Engineer: The target is a DUF3791 domain-containing protein from Bacteroidales, possibly just one domain of it: MLPYLVELTREERILGFVATSIETLSRRLNRPYIEVYAAMKESGALQYMVDCYEPLHTQSREYVDDSILEFIHNRNISI

The starting antibody Fv, numbered sequentially along each chain, is: VH: EVQLQESGAELVRPGTSVKMSCKAAGYTFTIYALGWVKQRPGHGLEWIGDIFPYSGTKNYNEKFKGKATLTADTSSSTAYMQLSSLTSEDSALYYCARLLPASPFTLEYWGQGTLVTVSA VL: DIVMTQSPASLSASVGETVTITCRASENVFKFLTWYQQKQGKSPQLLVYNSNKLAEGVPSRFSGSGSGTQFSLKINSLQPEDFGSYYCQHDVDGSYTFGTGTKLEIK

Modelled complex:
Amino acid sequence: MLPYLVELTREERILGFVATSIETLSRRLNRPYIEVYAAMKESGALQYMVDCYEPLHTQSREYVDDSILEFIHNRNISI
Amino acid sequence: EVQLQESGAELVRPGTSVKMSCKAAGYTFTIYALGWVKQRPGHGLEWIGDIFPYSGTKNYNEKFKGKATLTADTSSSTAYMQLSSLTSEDSALYYCARLLPASPFTLEYWGQGTLVTVSA
Amino acid sequence: DIVMTQSPASLSASVGETVTITCRASENVFKFLTWYQQKQGKSPQLLVYNSNKLAEGVPSRFSGSGSGTQFSLKINSLQPEDFGSYYCQHDVDGSYTFGTGTKLEIK
């Protein structure tokens, strides 16, 4: 059985980017995945990540996670 | 009102180091990234790097790795940039600027600049 | 790295005229193009981000447009305070590149 590669759409790449970010933030903050997701959704950070995918996804994991937290904290949501 | 006050002009010798500061006022220092930009006469603008003061996470332009070191002191709301092993190529005006949170790498508010002159 | 080229490099115009400056990217930067204004002897100031969004406090006589590789900044009815240098910037690939600059001078 030969392996093969599948080209991902922009939407599929964004979904992976968001999922990874929730996971890394959950680990960094020691908070449940669902709580991190809820904060990102409520603050509008999910939409921010979609809208700014191209410049954000090329950055380090630390930069991305800090940018998301900065966004959330600017909306006075504590996590 | 958002203010970024940079330290005064520096006249320094080649091979030495210089450390400049950027004191922030009028906003919550820890929830905005700060960037640094170099401007030489006739050479336009060059991005150096940025720092998130809360975490201390830094991001550098590859051209400035080993040249520039970014730090921040949250207790004084002050960011710092140190330039090492100075040469005449480092003579420039250096700005700090606050990033716009909703638009990555967009520099919203700028300091007045620190002039560094490297003279033999 | 994505190279940003501005044209014209310099431009002379009179108060009241309308001018357009352009910024060309060597590769697709989508909508992620920023314009800064730098008046003589002053720090740069944010003018437009995301191609066409005016920063807070920027007069409506400024407008940005474009996507992909071709972008324009239009200034309607120039005022004395509009003279200076204009820079575009992108950061889609992490290279943090500013354009070459356009100097707008009074005729």

How does it sit?

Analyst: All structures and outcomes here are computed, with no experiment behind them. The antibody covers a largely helical face. Heavy CDR-H1 meets target E70 and N74, and CDR-H2 lies along target Q59 to S67. CDR-H3 and the light chain gather around target Y48 to Y63, including the loop carrying P55.

Engineer: The first round is heavy D50->N + light D91->P. These aspartates, in CDR-H2 and CDR-L3, only graze target Y63 and P55, respectively. Does the pair weaken the interaction?

Analyst: No, the predicted interaction tightens, and this becomes the template, the design later rounds build on. Light P91 packs on target P55, heavy F52 gains target E70, and heavy N50 still grazes Y63. Shedding two negative charges may suit this acidic face, though neither replacement earns the credit alone.

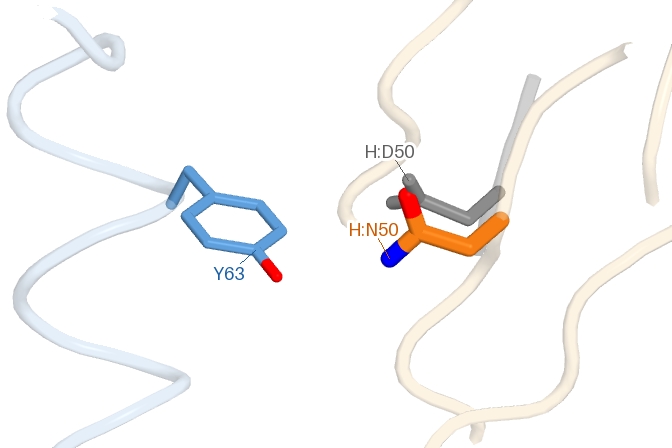
Heavy D50->N beside target Y63, with the old side chain gray, the new one orange and target residues blue. Only one of the repeated predictions is pictured each time, with dashes for its possible hydrogen bonds; the text counts only contacts that most of the models share.

Engineer: Heavy S55, in CDR-H2, hydrogen-bonds to target D66. Could heavy S55->N weaken the interaction?

Analyst: Yes, it likely weakens it greatly, leaving no reliable pose. Asparagine can hydrogen-bond too, but may be too long for serine's spot.

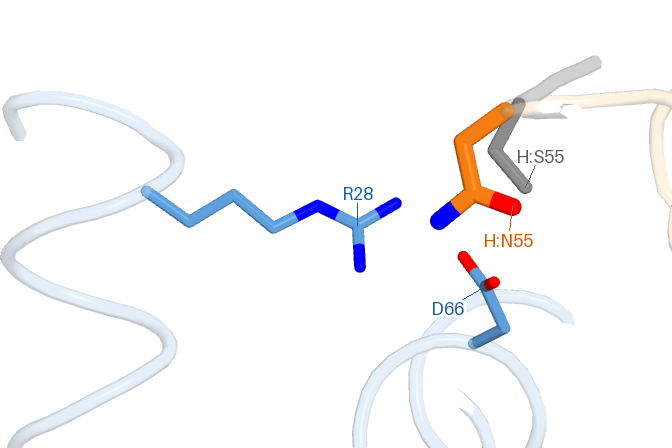
Heavy S55->N overlaid on the template's pose, with target R28 and D66.

Engineer: Heavy F105 in CDR-H3 rests on target Q59 and Y63, and light F30 in CDR-L1 on target E54. Is heavy F105->Q + light F30->L stronger, weaker or unchanged?

Analyst: Much weaker, by prediction, with no convincing placement. Losing two rings probably costs packing, but their shares can't be separated.

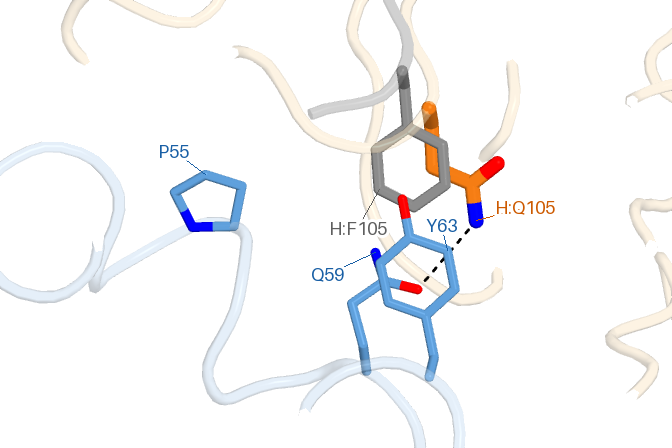
Heavy F105->Q with target P55, Q59 and Y63.

Engineer: Heavy F52, in CDR-H2, lies against target Y63, D66, S67 and E70. Does heavy F52->E undermine what the template does well?

Analyst: Yes, badly: the model no longer settles on a complex. Target D66 and E70 would presumably repel the added carboxylate.

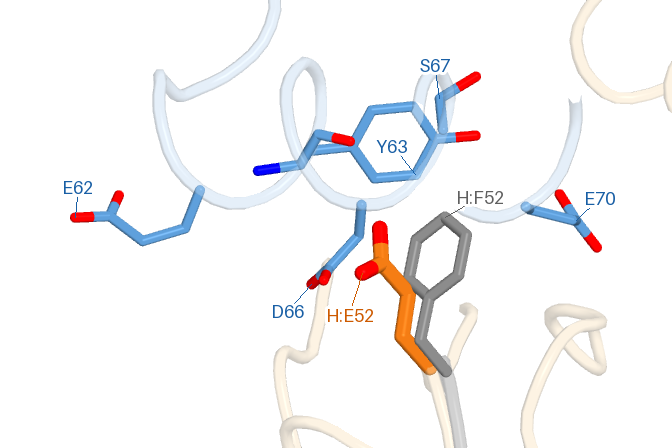
Heavy F52->E overlaid on the template's pose, with target E62, Y63, D66, S67 and E70.

Engineer: Heavy A33's backbone hydrogen-bonds to target E70, and heavy N50 brushes target Y63. What's the likely effect of heavy A33->V + heavy N50->Q?

Analyst: Likely a large loss in binding, with the pose uncertain. Both side chains grow, so either may crowd the interface.

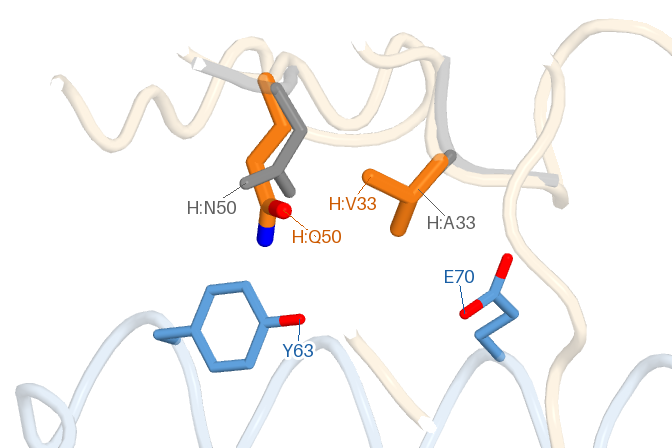
Heavy A33->V + heavy N50->Q overlaid on the template's pose, with target Y63 and E70.

Engineer: Heavy N50->D + heavy L107->F changes that light touch on target Y63 and a CDR-H3 residue with no steady contact. Does it weaken the interaction?

Analyst: Yes, sharply, in a prediction that yields no dependable pose. The restored charge or a disturbed CDR-H3 could be responsible; the contacts don't say.

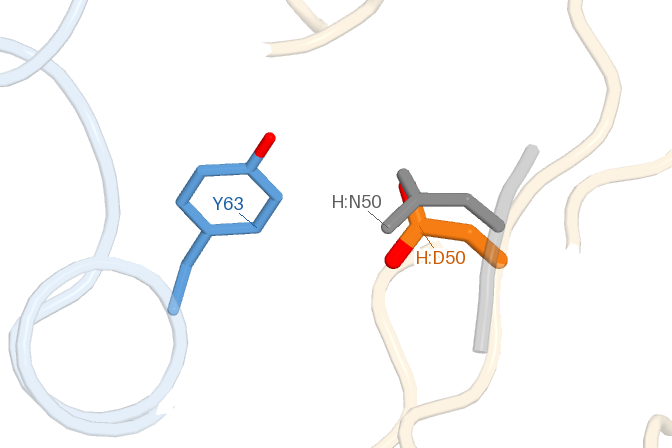
Heavy N50->D beside target Y63.

Engineer: Heavy Y32 packs against target N74 and hydrogen-bonds to it. Heavy P104, in CDR-H3, nestles among target Y48, C52, P55 and L56. Could heavy Y32->I + heavy P104->K weaken things?

Analyst: Yes, likely by a lot, and no clear arrangement emerges. Isoleucine lacks a hydrogen-bonding side chain, and lysine brings charge to a mostly nonpolar patch. Either might suffice.

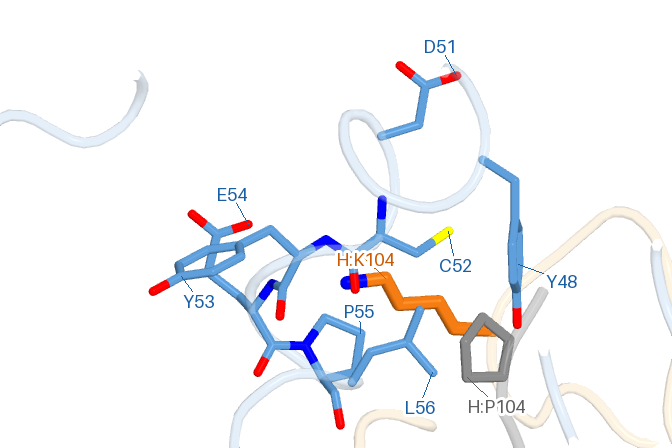
Heavy P104->K overlaid on the template's pose, with target Y48 and D51 through L56.

Engineer: Now heavy P104->R alone, at that same patch. Stronger, weaker or no change?

Analyst: A far weaker predicted binder, without a trustworthy pose. This isolates the position, suggesting that proline's compact nonpolar ring, or its stiffening of the loop, matters.

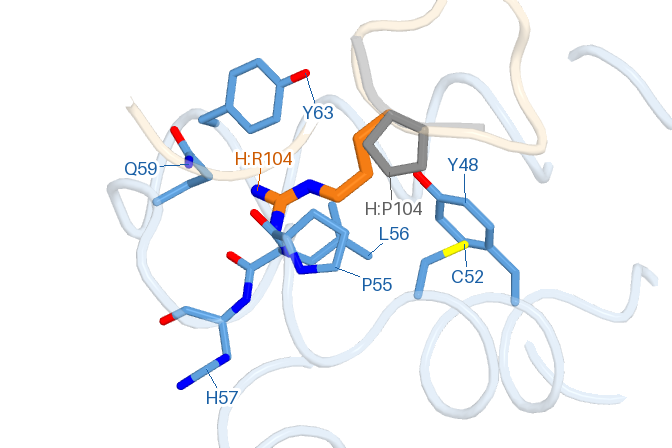
Heavy P104->R overlaid on the template's pose, with target residues including Y48, C52, P55 and L56.

Engineer: Heavy P104->D + light G94->A alters that proline and a CDR-L3 glycine skimming target Q59. Does it undermine the template?

Analyst: Yes, severely; the modelled complex is unreliable. The patch seems to welcome neither charge, although the alanine may contribute.

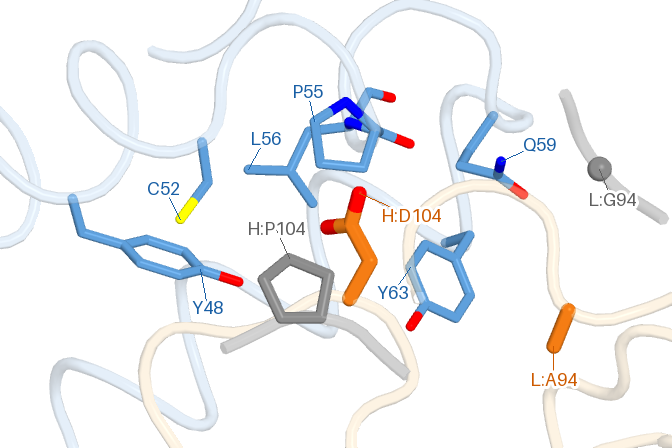
Heavy P104->D + light G94->A overlaid on the template's pose, with target Y48, C52, P55, L56, Q59 and Y63.

Engineer: What should I expect from heavy F105->T + light G94->P? The phenylalanine packs on target Q59 and Y63, and the glycine hardly reaches Q59.

Analyst: Likely a steep loss in binding, with no firm placement. Threonine probably covers less than the ring did, and proline may distort CDR-L3.

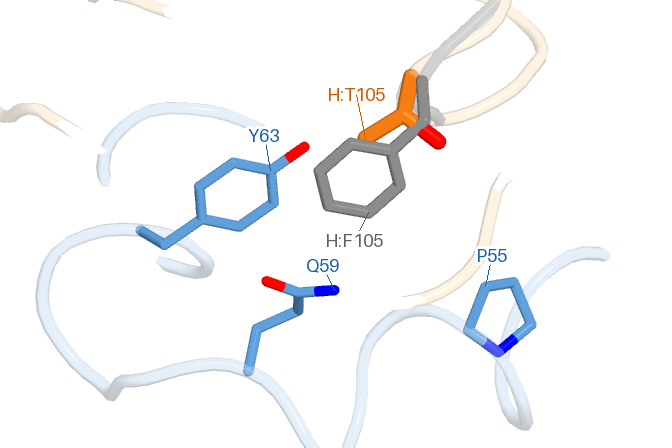
Heavy F105->T with target P55, Q59 and Y63.

Engineer: Heavy F52 spans target Y63 to E70, and light Y96 in CDR-L3 hydrogen-bonds to target Q59. Does heavy F52->V + light Y96->L weaken the interaction?

Analyst: Yes, predicted binding falls far, and the pose is in doubt. Valine may lack the reach, while leucine has no hydroxyl to offer Q59.

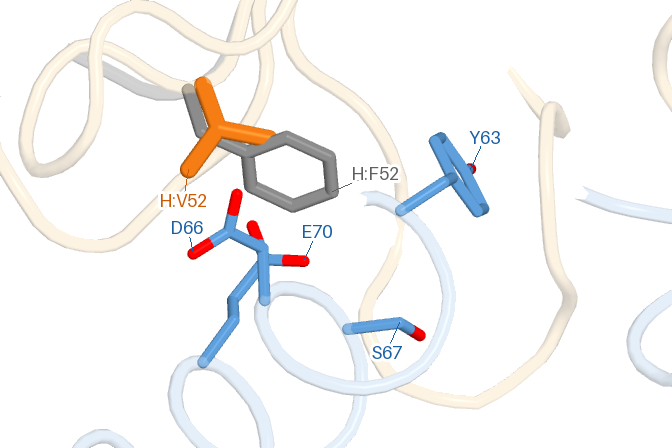
Heavy F52->V overlaid on the template's pose, with target Y63, D66, S67 and E70.

Engineer: Heavy F52->Y adds a hydroxyl to the ring touching target Y63, D66, S67 and E70. Could that weaken it?

Analyst: Yes, it likely does. Tyrosine keeps target D66 and E70 but loses Y63 and S67, perhaps because the ring shifts to accommodate the hydroxyl.

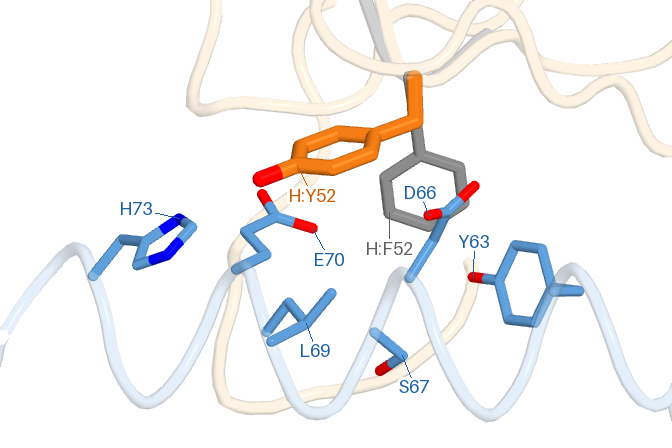
Heavy F52->Y with target Y63, D66, S67, L69, E70 and H73.

Engineer: Heavy N50 grazes target Y63, and light F30 leans on target E54. Is heavy N50->D + light F30->Y stronger, weaker or unchanged?

Analyst: Predicted to be much weaker, with no credible pose. Both rounds restoring this aspartate fare badly, hinting that its charge is unwelcome, but neither isolates it.

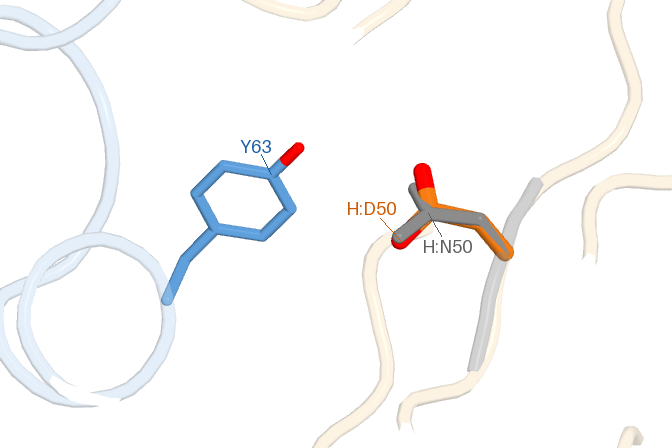
Heavy N50->D overlaid on the template's pose, with target Y63.

Engineer: Heavy P101, in CDR-H3, packs on target E70 and N74. Does heavy P101->Y undermine the template?

Analyst: No, the prediction improves, making this the new template. Tyrosine keeps both contacts, adds packing on target F71 and hydrogen-bonds to target R75. The larger side chain apparently reaches helix surface that proline leaves unused.

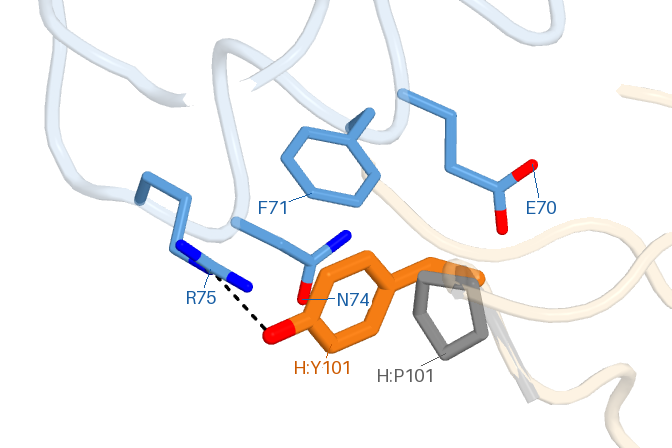
Heavy P101->Y with target E70, F71, N74 and R75.

Engineer: Heavy I31, in CDR-H1, now touches target H73 and N74, with a backbone hydrogen bond to N74. What's the likely effect of heavy I31->F?

Analyst: Likely no real change, so the template keeps isoleucine. Phenylalanine makes the same contacts, and a backbone bond plausibly cares little about the side chain.

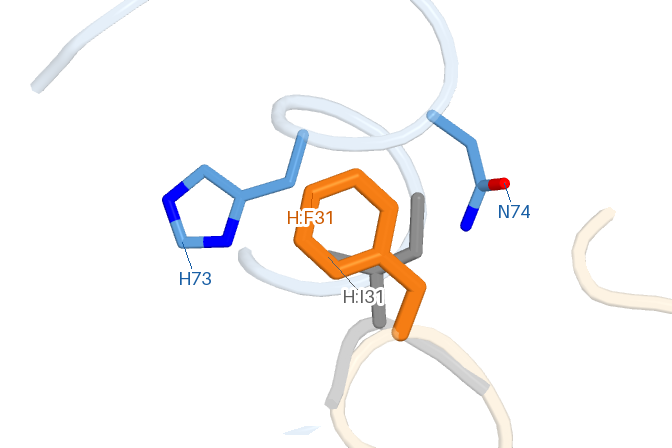
Heavy I31->F with target H73 and N74.

Engineer: On this template, heavy F52 still meets target Y63, D66, S67 and E70. Does heavy F52->Y weaken the interaction here?

Analyst: Yes, and the predicted loss is large this time, with no secure pose. Tyrosine trails phenylalanine in both backgrounds; the contacts don't explain the bigger drop.

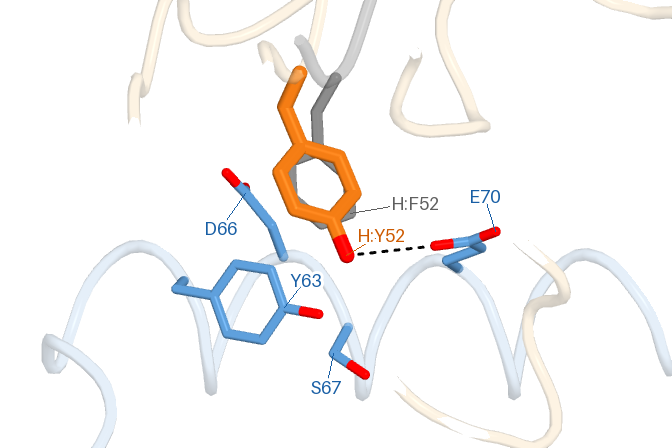
Heavy F52->Y with target Y63, D66, S67 and E70.

Engineer: Heavy I31->L + heavy F52->K changes the residue on target H73 and N74, and the ring across target Y63 to E70. Could it weaken the interaction?

Analyst: Unlikely; it should strengthen it, and it becomes the template. Heavy K52 retains the ring's packing partners, hydrogen-bonds to target S67 and forms a salt bridge with target E70. Heavy L31 keeps only the backbone bond. Heavy T57 gains target Y63, while heavy A33 and Y101 lose their E70 contacts. A long, positive side chain plausibly suits this acidic helix, though lysine is never tried alone.

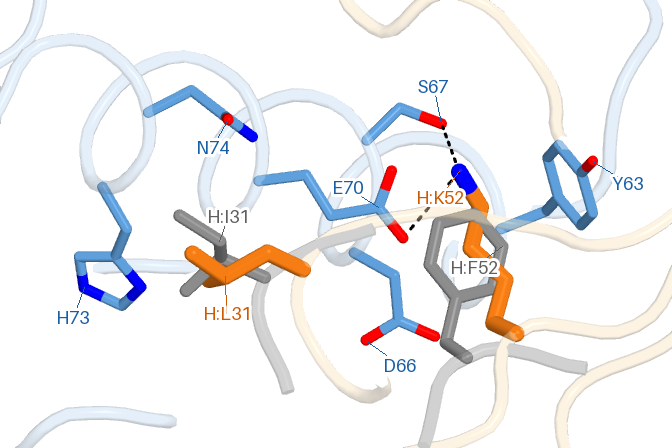
Heavy I31->L + heavy F52->K with target Y63, D66, S67, E70, H73 and N74.

Engineer: Which design comes out best overall?

Analyst: That one, with a confidently predicted interface far better than the start's. It carries heavy I31->L, D50->N, F52->K and P101->Y, with light D91->P.

Its sequence is: VH: EVQLQESGAELVRPGTSVKMSCKAAGYTFTLYALGWVKQRPGHGLEWIGNIKPYSGTKNYNEKFKGKATLTADTSSSTAYMQLSSLTSEDSALYYCARLLYASPFTLEYWGQGTLVTVSA VL: DIVMTQSPASLSASVGETVTITCRASENVFKFLTWYQQKQGKSPQLLVYNSNKLAEGVPSRFSGSGSGTQFSLKINSLQPEDFGSYYCQHPVDGSYTFGTGTKLEIK

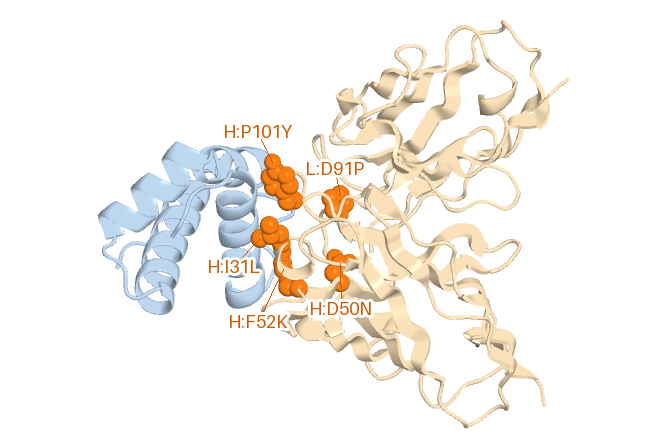
The final complex, target pale blue and binder pale orange, with side chains that differ from the start as orange spheres.

Engineer: So what does this target want from a binder?

Analyst: Along the acidic helix, the predictions favor lysine at heavy 52 facing target E70, small hydroxyl residues at heavy 55 and 57 for target D66, and neutral asparagine at heavy 50. Around target N74 they favor tyrosines at heavy 32 and 101, the latter also covering target F71, though its R75 bond is absent from the final model. Heavy 31 accepts several hydrophobic side chains.

The nonpolar patch around target P55 suits proline at heavy 104, flanked by light P91 and F32. The best design also keeps heavy F105 on target Q59 and Y63, light F30 on target E54, and hydrogen bonds from heavy N59 and light Y96 to target Q59, though none of these is tested singly. The predictions argue against charge at heavy 104, glutamate or tyrosine at heavy 52, asparagine at heavy 55 and, less certainly, aspartate at heavy 50.